Designing a minibinder against the surface composition regulator

The target is the surface composition regulator from Enterobacterales.

Target sequence: MGEAELMALKNFDFLARSFARMRAQGHKVDVAAITGNMTDAQRAWFCERFQRYCEQAQCAREQEKKLAAQQNSKVQGSSELEEESA

Starting binder sequence: PSEEELREIVNNIRNFIEQIKAMSPEEKKRIAKALKNILEAILKLLREDPDVDEEIYEEFEELLREVEEIIASA

Nothing here comes from measurement; every structure and outcome is a computed prediction.

Problem: The parent, meaning the best design so far, is initially the starting binder. The first trial changes its Phe16 to Trp, Ala34 to Lys and Asp49 to Glu. Phe16, on helix 1, rests against target Ala8, Asn11, Phe12 and Leu15. Binder Ala34, on helix 2, meets target Phe12, and loop residue Asp49 grazes target His27. Is predicted binding enhanced?

Solution: No, it is diminished, and the parent stays. Trp16 keeps the same partners, while Lys34 and Glu49 hydrogen-bond to target Gln42 and His27, respectively. Binder Ile31 loses target Ala8, so the larger side chains may disturb nearby packing.

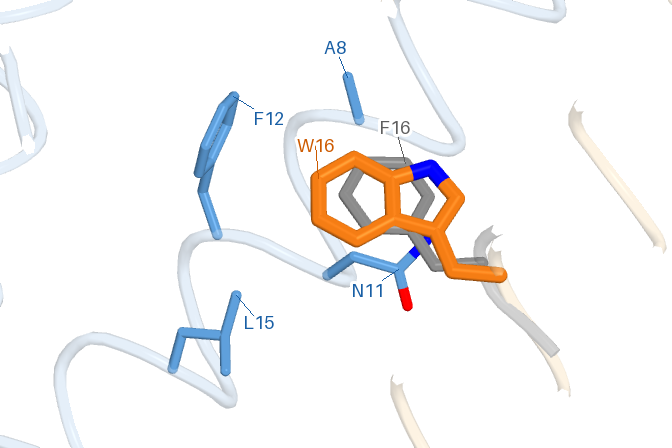
Binder Phe16 to Trp beside target Ala8, Asn11, Phe12 and Leu15, with the old side chain gray, the new one orange and target residues blue. These views use one predicted model apiece and draw its polar contacts as dashes; only those that persist from model to model count as bonds in the text.

Problem: Binder Glu5 forms a salt bridge with target Arg21 and a hydrogen bond with target Gln25, while binder Glu27 brushes target Ala4. Would changing Glu5 to Met and Glu27 to Asp give a better predicted binder?

Solution: No, an equivalent one, so neither change is kept. Met5 lies against target Arg21 and Met22, and Asp27 against target Ala4. Nonpolar contact may offset the lost polar bonds.

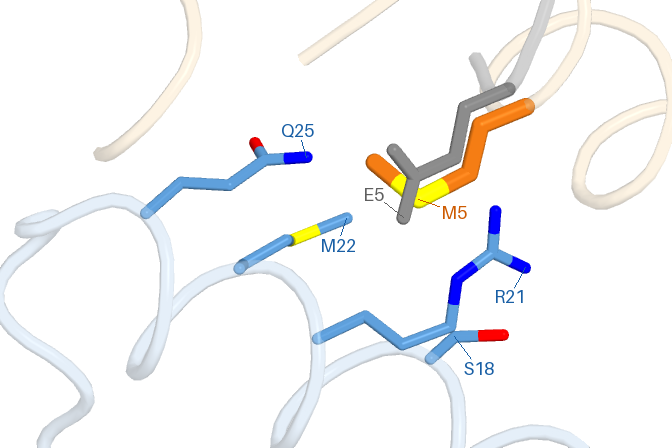
Binder Glu5 to Met near target Ser18, Arg21, Met22 and Gln25.

Problem: This trial changes binder Asn12 to Lys, Phe16 to Asn and Glu27 to Asp. Asn12 touches target Phe14, Phe16 covers the patch around target Phe12, and Glu27 skims target Ala4. Say whether this hurts or helps predicted binding.

Solution: It hurts greatly. Asn16 hydrogen-bonds to target Asn11 but gives up target Ala8, Phe12 and Leu15, and binder Ile13 and Ile31 lose packing too. Removing the ring from this hydrophobic cluster is the likeliest cause, though it is not tested alone.

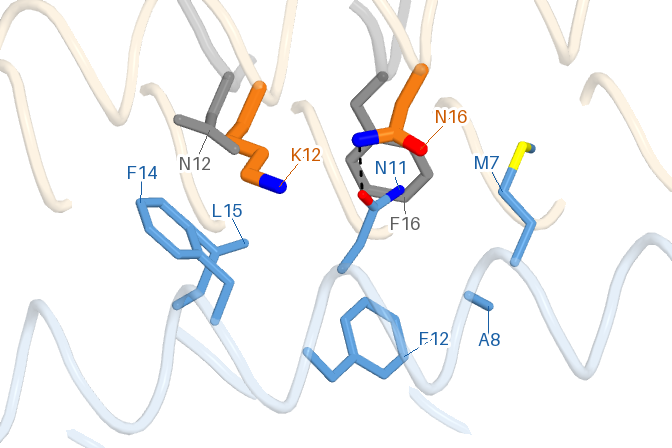
Binder Phe16 to Asn and Asn12 to Lys near target Ala8, Asn11, Phe12, Phe14 and Leu15.

Problem: Binder Ile38, on helix 2, nestles among target Phe12, Leu15, Phe19 and Ile34, and binder Asn12 meets target Phe14. Does changing Asn12 to Phe and Ile38 to Trp weaken the modelled interaction?

Solution: Yes, it weakens it. Both rings find extra partners, with Trp38 reaching target Ala16 and Phe46, but binder Ile9 and Lys33 lose packing. The added bulk may shift the helices.

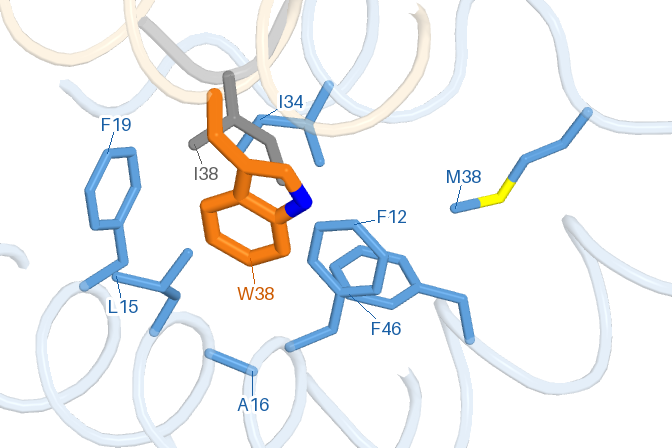
Binder Ile38 to Trp among target Phe12, Leu15, Phe19, Ile34 and Phe46.

Problem: The binder changes are Glu5 to Asp, Glu8 to Asp and Leu45 to Ser. Glu5 bonds to target Arg21 and Gln25, Glu8 touches target Phe14, and Leu45, on helix 2, leans on target Met22 and His27. Is computed binding enhanced?

Solution: No, it is diminished. Asp5 keeps only the salt bridge, Asp8 hardly reaches target Phe14, and Ser45 trades its packing for a hydrogen bond to target His27. The shorter side chains probably cover too little surface.

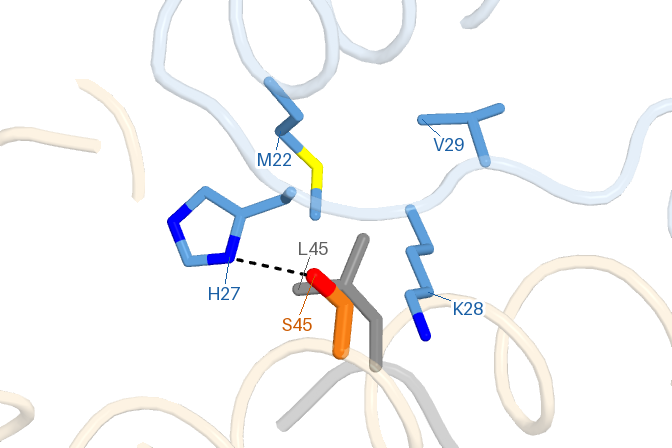
Binder Leu45 to Ser near target Met22, His27, Lys28 and Val29.

Problem: Binder Glu5 pairs with target Arg21 and Gln25, and binder Asp49 just reaches target His27. Would ordering Glu5 to Tyr with Asp49 to Tyr be expected to give a better binder?

Solution: No, a worse one. Tyr5 hydrogen-bonds to target Ser18 and Tyr49 to target His27, but binder Pro1 and Leu45 both lose target Met22. The rings may displace useful packing.

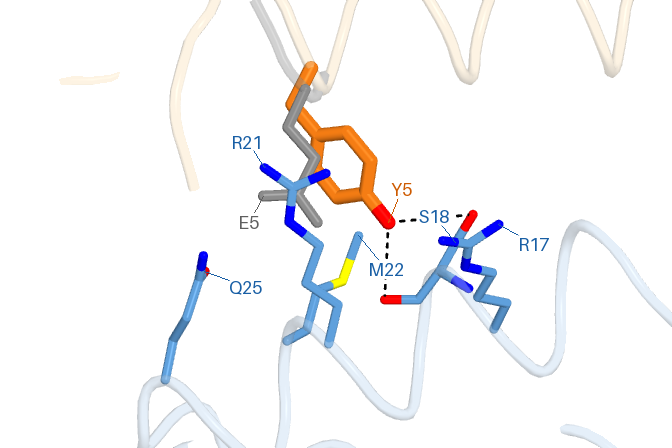
Binder Glu5 to Tyr near target Ser18, Arg21, Met22 and Gln25.

Problem: Binder Lys44 has no lasting target contact, while Leu45 sits against target Met22 and His27. Say whether changing Lys44 to Ile and Leu45 to Lys hurts or helps predicted binding.

Solution: It hurts. Ile44 finds no steady partner, and Lys45 only grazes target Lys28. The swap seems to move the hydrophobic side chain off the contact face and put a charge in its place.

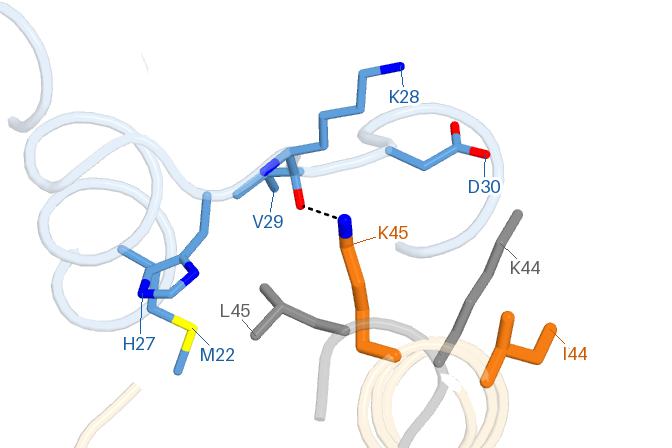
Binder Leu45 to Lys and Lys44 to Ile near target Met22, His27, Lys28 and Asp30.

Problem: This trial changes binder Phe16 to Trp, Asn37 to Val and Leu45 to Ser. Phe16 lies by target Phe12, and Leu45 by target Met22. Binder Asn37 hydrogen-bonds to the target's Ala33 backbone and the target's own Asn37. Does this weaken the predicted interaction?

Solution: Yes, severely. The binder cannot be placed reliably on the target, so there are no new contacts to explain the result or single out a change.

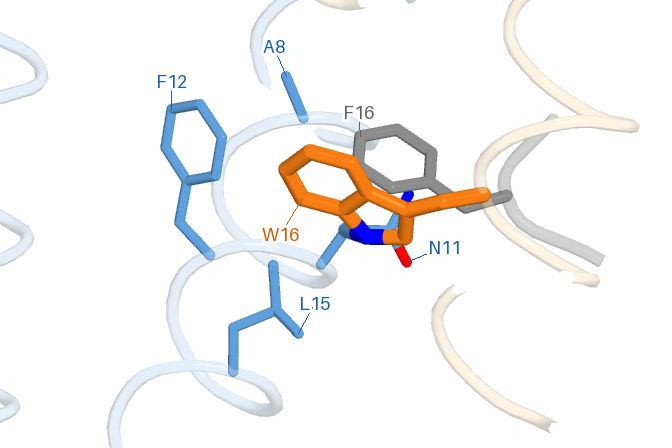
Binder Phe16 to Trp near target Ala8, Asn11, Phe12 and Leu15.

Problem: Binder Asn12 touches target Phe14, and binder Asn37 bonds to target Ala33 and Asn37. Is predicted binding enhanced by changing the binder's Asn12 to Arg and Asn37 to Arg?

Solution: Yes, it is enhanced, and this becomes the parent. Arg12 keeps target Phe14 and adds a hydrogen bond to target Asn11. Arg37 loses the hydrogen bonds but stays against target Asn37. Arg12 is the more plausible contributor, since its long stem can lie on a ring while its tip bonds.

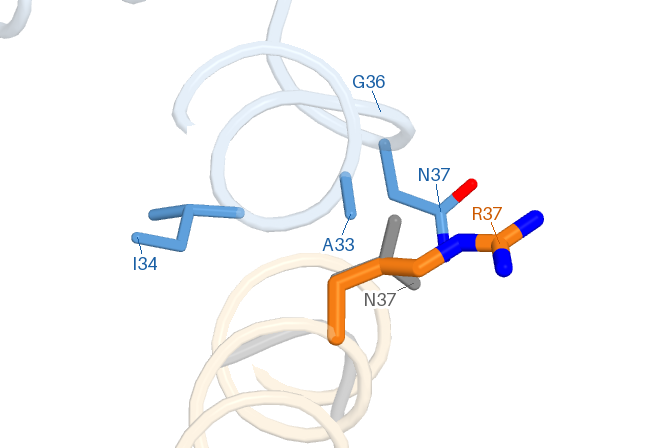
Binder Asn37 to Arg near target Ala33, Ile34, Gly36 and Asn37.

Problem: Binder Arg30 brushes target Thr39, Ala34 meets target Phe12, and Glu54, on binder helix 3, has no steady target partner. Would Arg30 to His, Ala34 to Ile and Glu54 to Arg give a better predicted binder?

Solution: Yes, a better one, and all three carry forward. His30 hydrogen-bonds to target Gln42, binder Ile34 spans target Phe12, Asn37 and Met38, and Arg54 stays free. Isoleucine probably fills space that alanine leaves empty, though the new bond may share the credit.

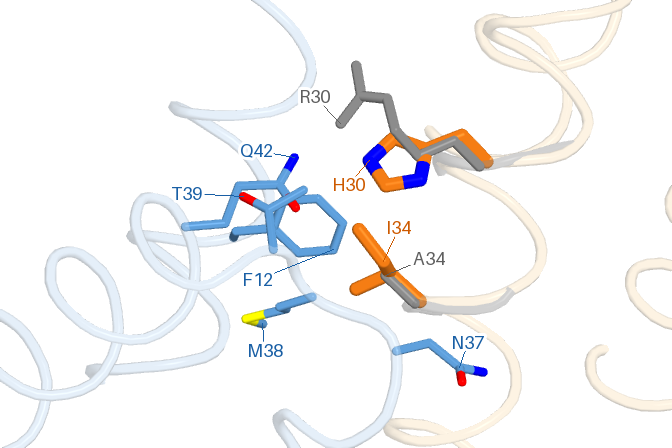
Binder Ala34 to Ile and Arg30 to His near target Phe12, Asn37, Met38 and Gln42.

Problem: The binder changes are Arg12 to Ile, Ile31 to Leu and Leu45 to Met. Arg12 engages target Asn11 and Phe14, Ile31 touches target Ala8 and Phe12, and Leu45 meets target Met22 and His27. Say whether this hurts or helps computed binding.

Solution: It hurts. Ile12 cannot keep the hydrogen bond, and Leu31 loses target Ala8. Met45 leaves target His27 but adds target Phe19, Lys28 and Val29. That wider reach apparently fails to repay the losses.

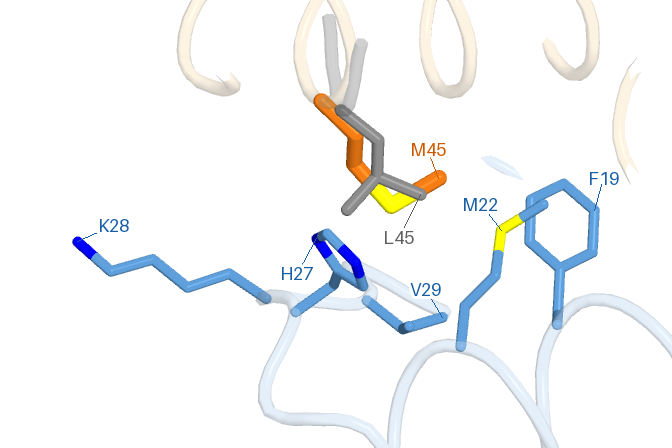
Binder Leu45 to Met near target Phe19, Met22, His27, Lys28 and Val29.

Problem: Binder Ile42 rests on target Phe19, while Leu63, on binder helix 3, makes no regular target contact. Does changing Ile42 to Leu and Leu63 to Gln weaken the modelled interaction?

Solution: No, it is essentially unaffected, and the parent stays. Leu42 touches target Phe19 and Met22, suggesting that a similarly sized hydrophobic residue serves equally well.

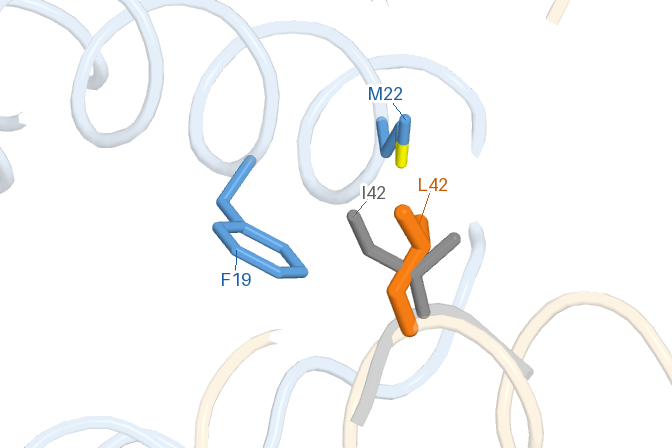
Binder Ile42 to Leu beside target Phe19 and Met22.

Problem: Binder Glu5 bonds to target Gln25, Arg12 engages target Asn11 and Phe14, and Leu35 skims target Leu15. Is predicted binding enhanced by Glu5 to Asp, Arg12 to Lys and Leu35 to Ile?

Solution: No, it is essentially unaltered, and none is kept. Lys12 retains target Phe14, but the hydrogen bonds from binder positions 5 and 12 disappear, along with some helix 2 packing. The contacts do not explain this tolerance, which cautions against crediting Arg12's bond too heavily.

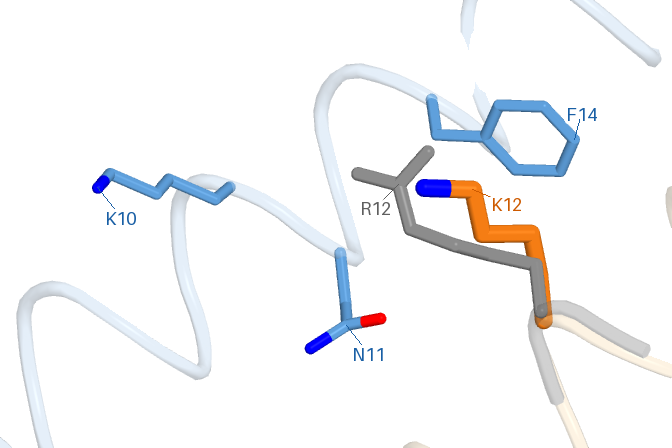
Binder Arg12 to Lys near target Lys10, Asn11 and Phe14.

Problem: Binder Glu26 has no stable target contact, and Arg37 lies against target Asn37. Would ordering Glu26 to Arg with Arg37 to Asp be expected to give a better binder?

Solution: No, an equivalent one, so the parent stands. Asp37 hydrogen-bonds to target Asn37, while binder Lys33 loses its backbone bond to that residue. With a neutral amide as partner, the sign of the charge seems to matter little.

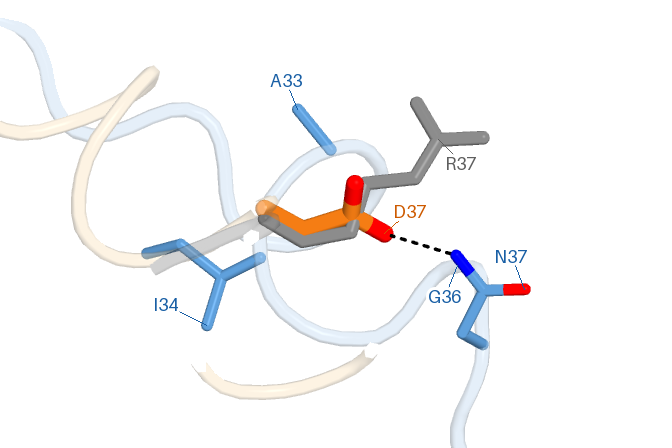
Binder Arg37 to Asp near target Ala33, Ile34, Gly36 and Asn37.

Problem: This trial changes binder Glu8 to Pro, Glu27 to Leu and Leu45 to Ile. Glu8 touches target Phe14, Glu27 now lacks a steady partner, and Leu45 meets target Met22 and His27. Say whether this hurts or helps predicted binding.

Solution: It helps, and all three join the parent. Pro8 only grazes target Phe14, but Leu27 settles against target Glu5, and Ile45 adds target Phe19 while keeping both old partners. The gain may come from this packing or from removing a negative charge near target Glu5.

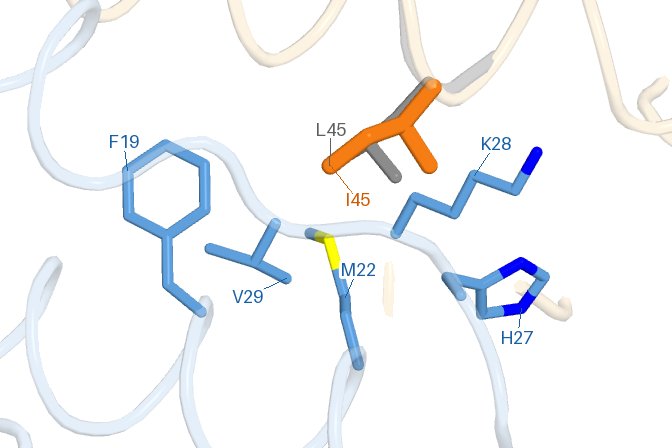
Binder Leu45 to Ile near target Phe19, Met22 and His27.

Problem: Binder Arg12 now bonds to the target's Lys10 backbone and Asn11 and touches its Phe14. Binder Ile34 spans target Phe12, Asn37 and Met38, and binder Ile70 has no steady target contact. Does changing Arg12 to Tyr, Ile34 to Ala and Ile70 to Val weaken the computed interaction?

Solution: Yes, it weakens it. Tyr12 preserves arginine's contacts, whereas Ala34 keeps only target Phe12. This again points to the value of binder Ile34, without isolating it.

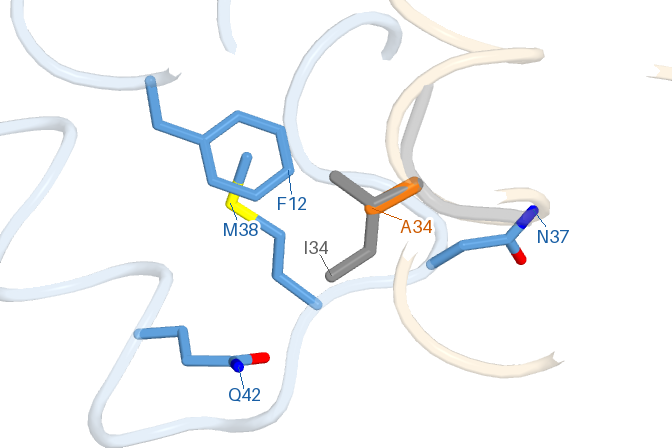
Binder Ile34 to Ala near target Phe12, Asn37, Met38 and Gln42.

Problem: Binder Lys33 touches target Asn37 and bonds to it through the backbone, while binder Glu18 and Asp53 have no consistent target partners. Is predicted binding enhanced by Glu18 to Arg, Lys33 to Arg and Asp53 to Leu?

Solution: No, it is essentially unaltered, and the parent stays. Arg33 adds a hydrogen bond to target Asn37, perhaps worth little where water can compete for it.

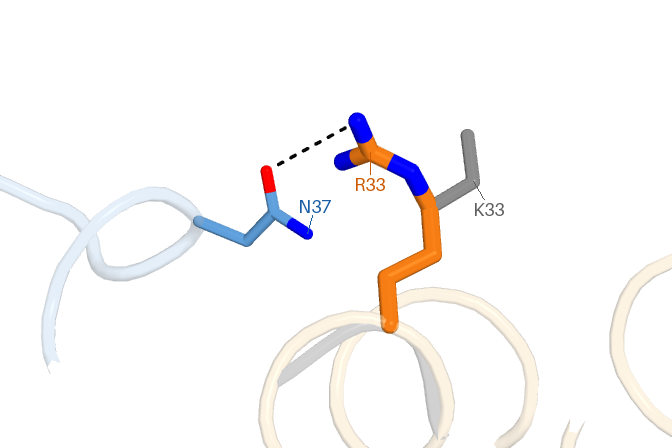
Binder Lys33 to Arg beside target Asn37.

Problem: Binder Glu5 bonds to target Gln25, and binder Ala41 tucks against target Phe19 and Ile34. Would Glu5 to Lys with Ala41 to Asp give a better predicted binder?

Solution: No, a far worse one, with no trustworthy bound arrangement to inspect. Asp41 would plausibly bury a charge against hydrophobic residues, and Lys5 could repel target Arg21.

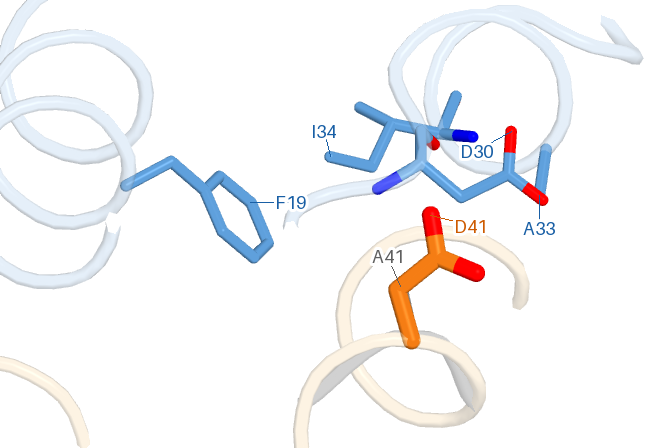
Binder Ala41 to Asp, overlaid on the parent's pose, near target Phe19, Asp30, Ala33 and Ile34.

The best design overall carries Glu8 to Pro, Asn12 to Arg, Glu27 to Leu, Arg30 to His, Ala34 to Ile, Asn37 to Arg, Leu45 to Ile and Glu54 to Arg. It is predicted to bind far better than the start, with a confidently modelled interface.

Final binder sequence: PSEEELRPIVNRIRNFIEQIKAMSPELKKHIAKILKRILEAILKILREDPDVDREIYEEFEELLREVEEIIASA

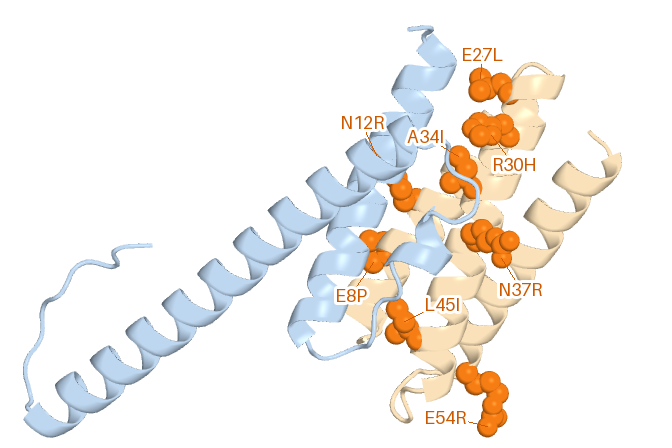
The whole final complex, with the target pale blue, the binder pale orange and side chains that differ from the start as orange spheres.

The predictions favor a closely fitted hydrophobic face over target Phe12, Leu15, Phe19, Met22 and Ile34. On the binder, that means Phe16, a small Ala41 and isoleucines at 13, 31, 34, 38, 42 and 45, with leucine also tolerated at 42. Around this face they favor a long side chain such as Arg or Lys at binder position 12, over target Phe14, along with His30 by target Gln42 and Leu27 by target Glu5. Binder position 37 accepts either charge.

Because every trial combines changes, these preferences are inferences. The predictions argue against tryptophan at binder positions 16 and 38, polar or charged residues at 16, 34, 41 and 45, and a return to alanine at 34. They also disfavor adding a hydrogen bond at the cost of hydrophobic packing.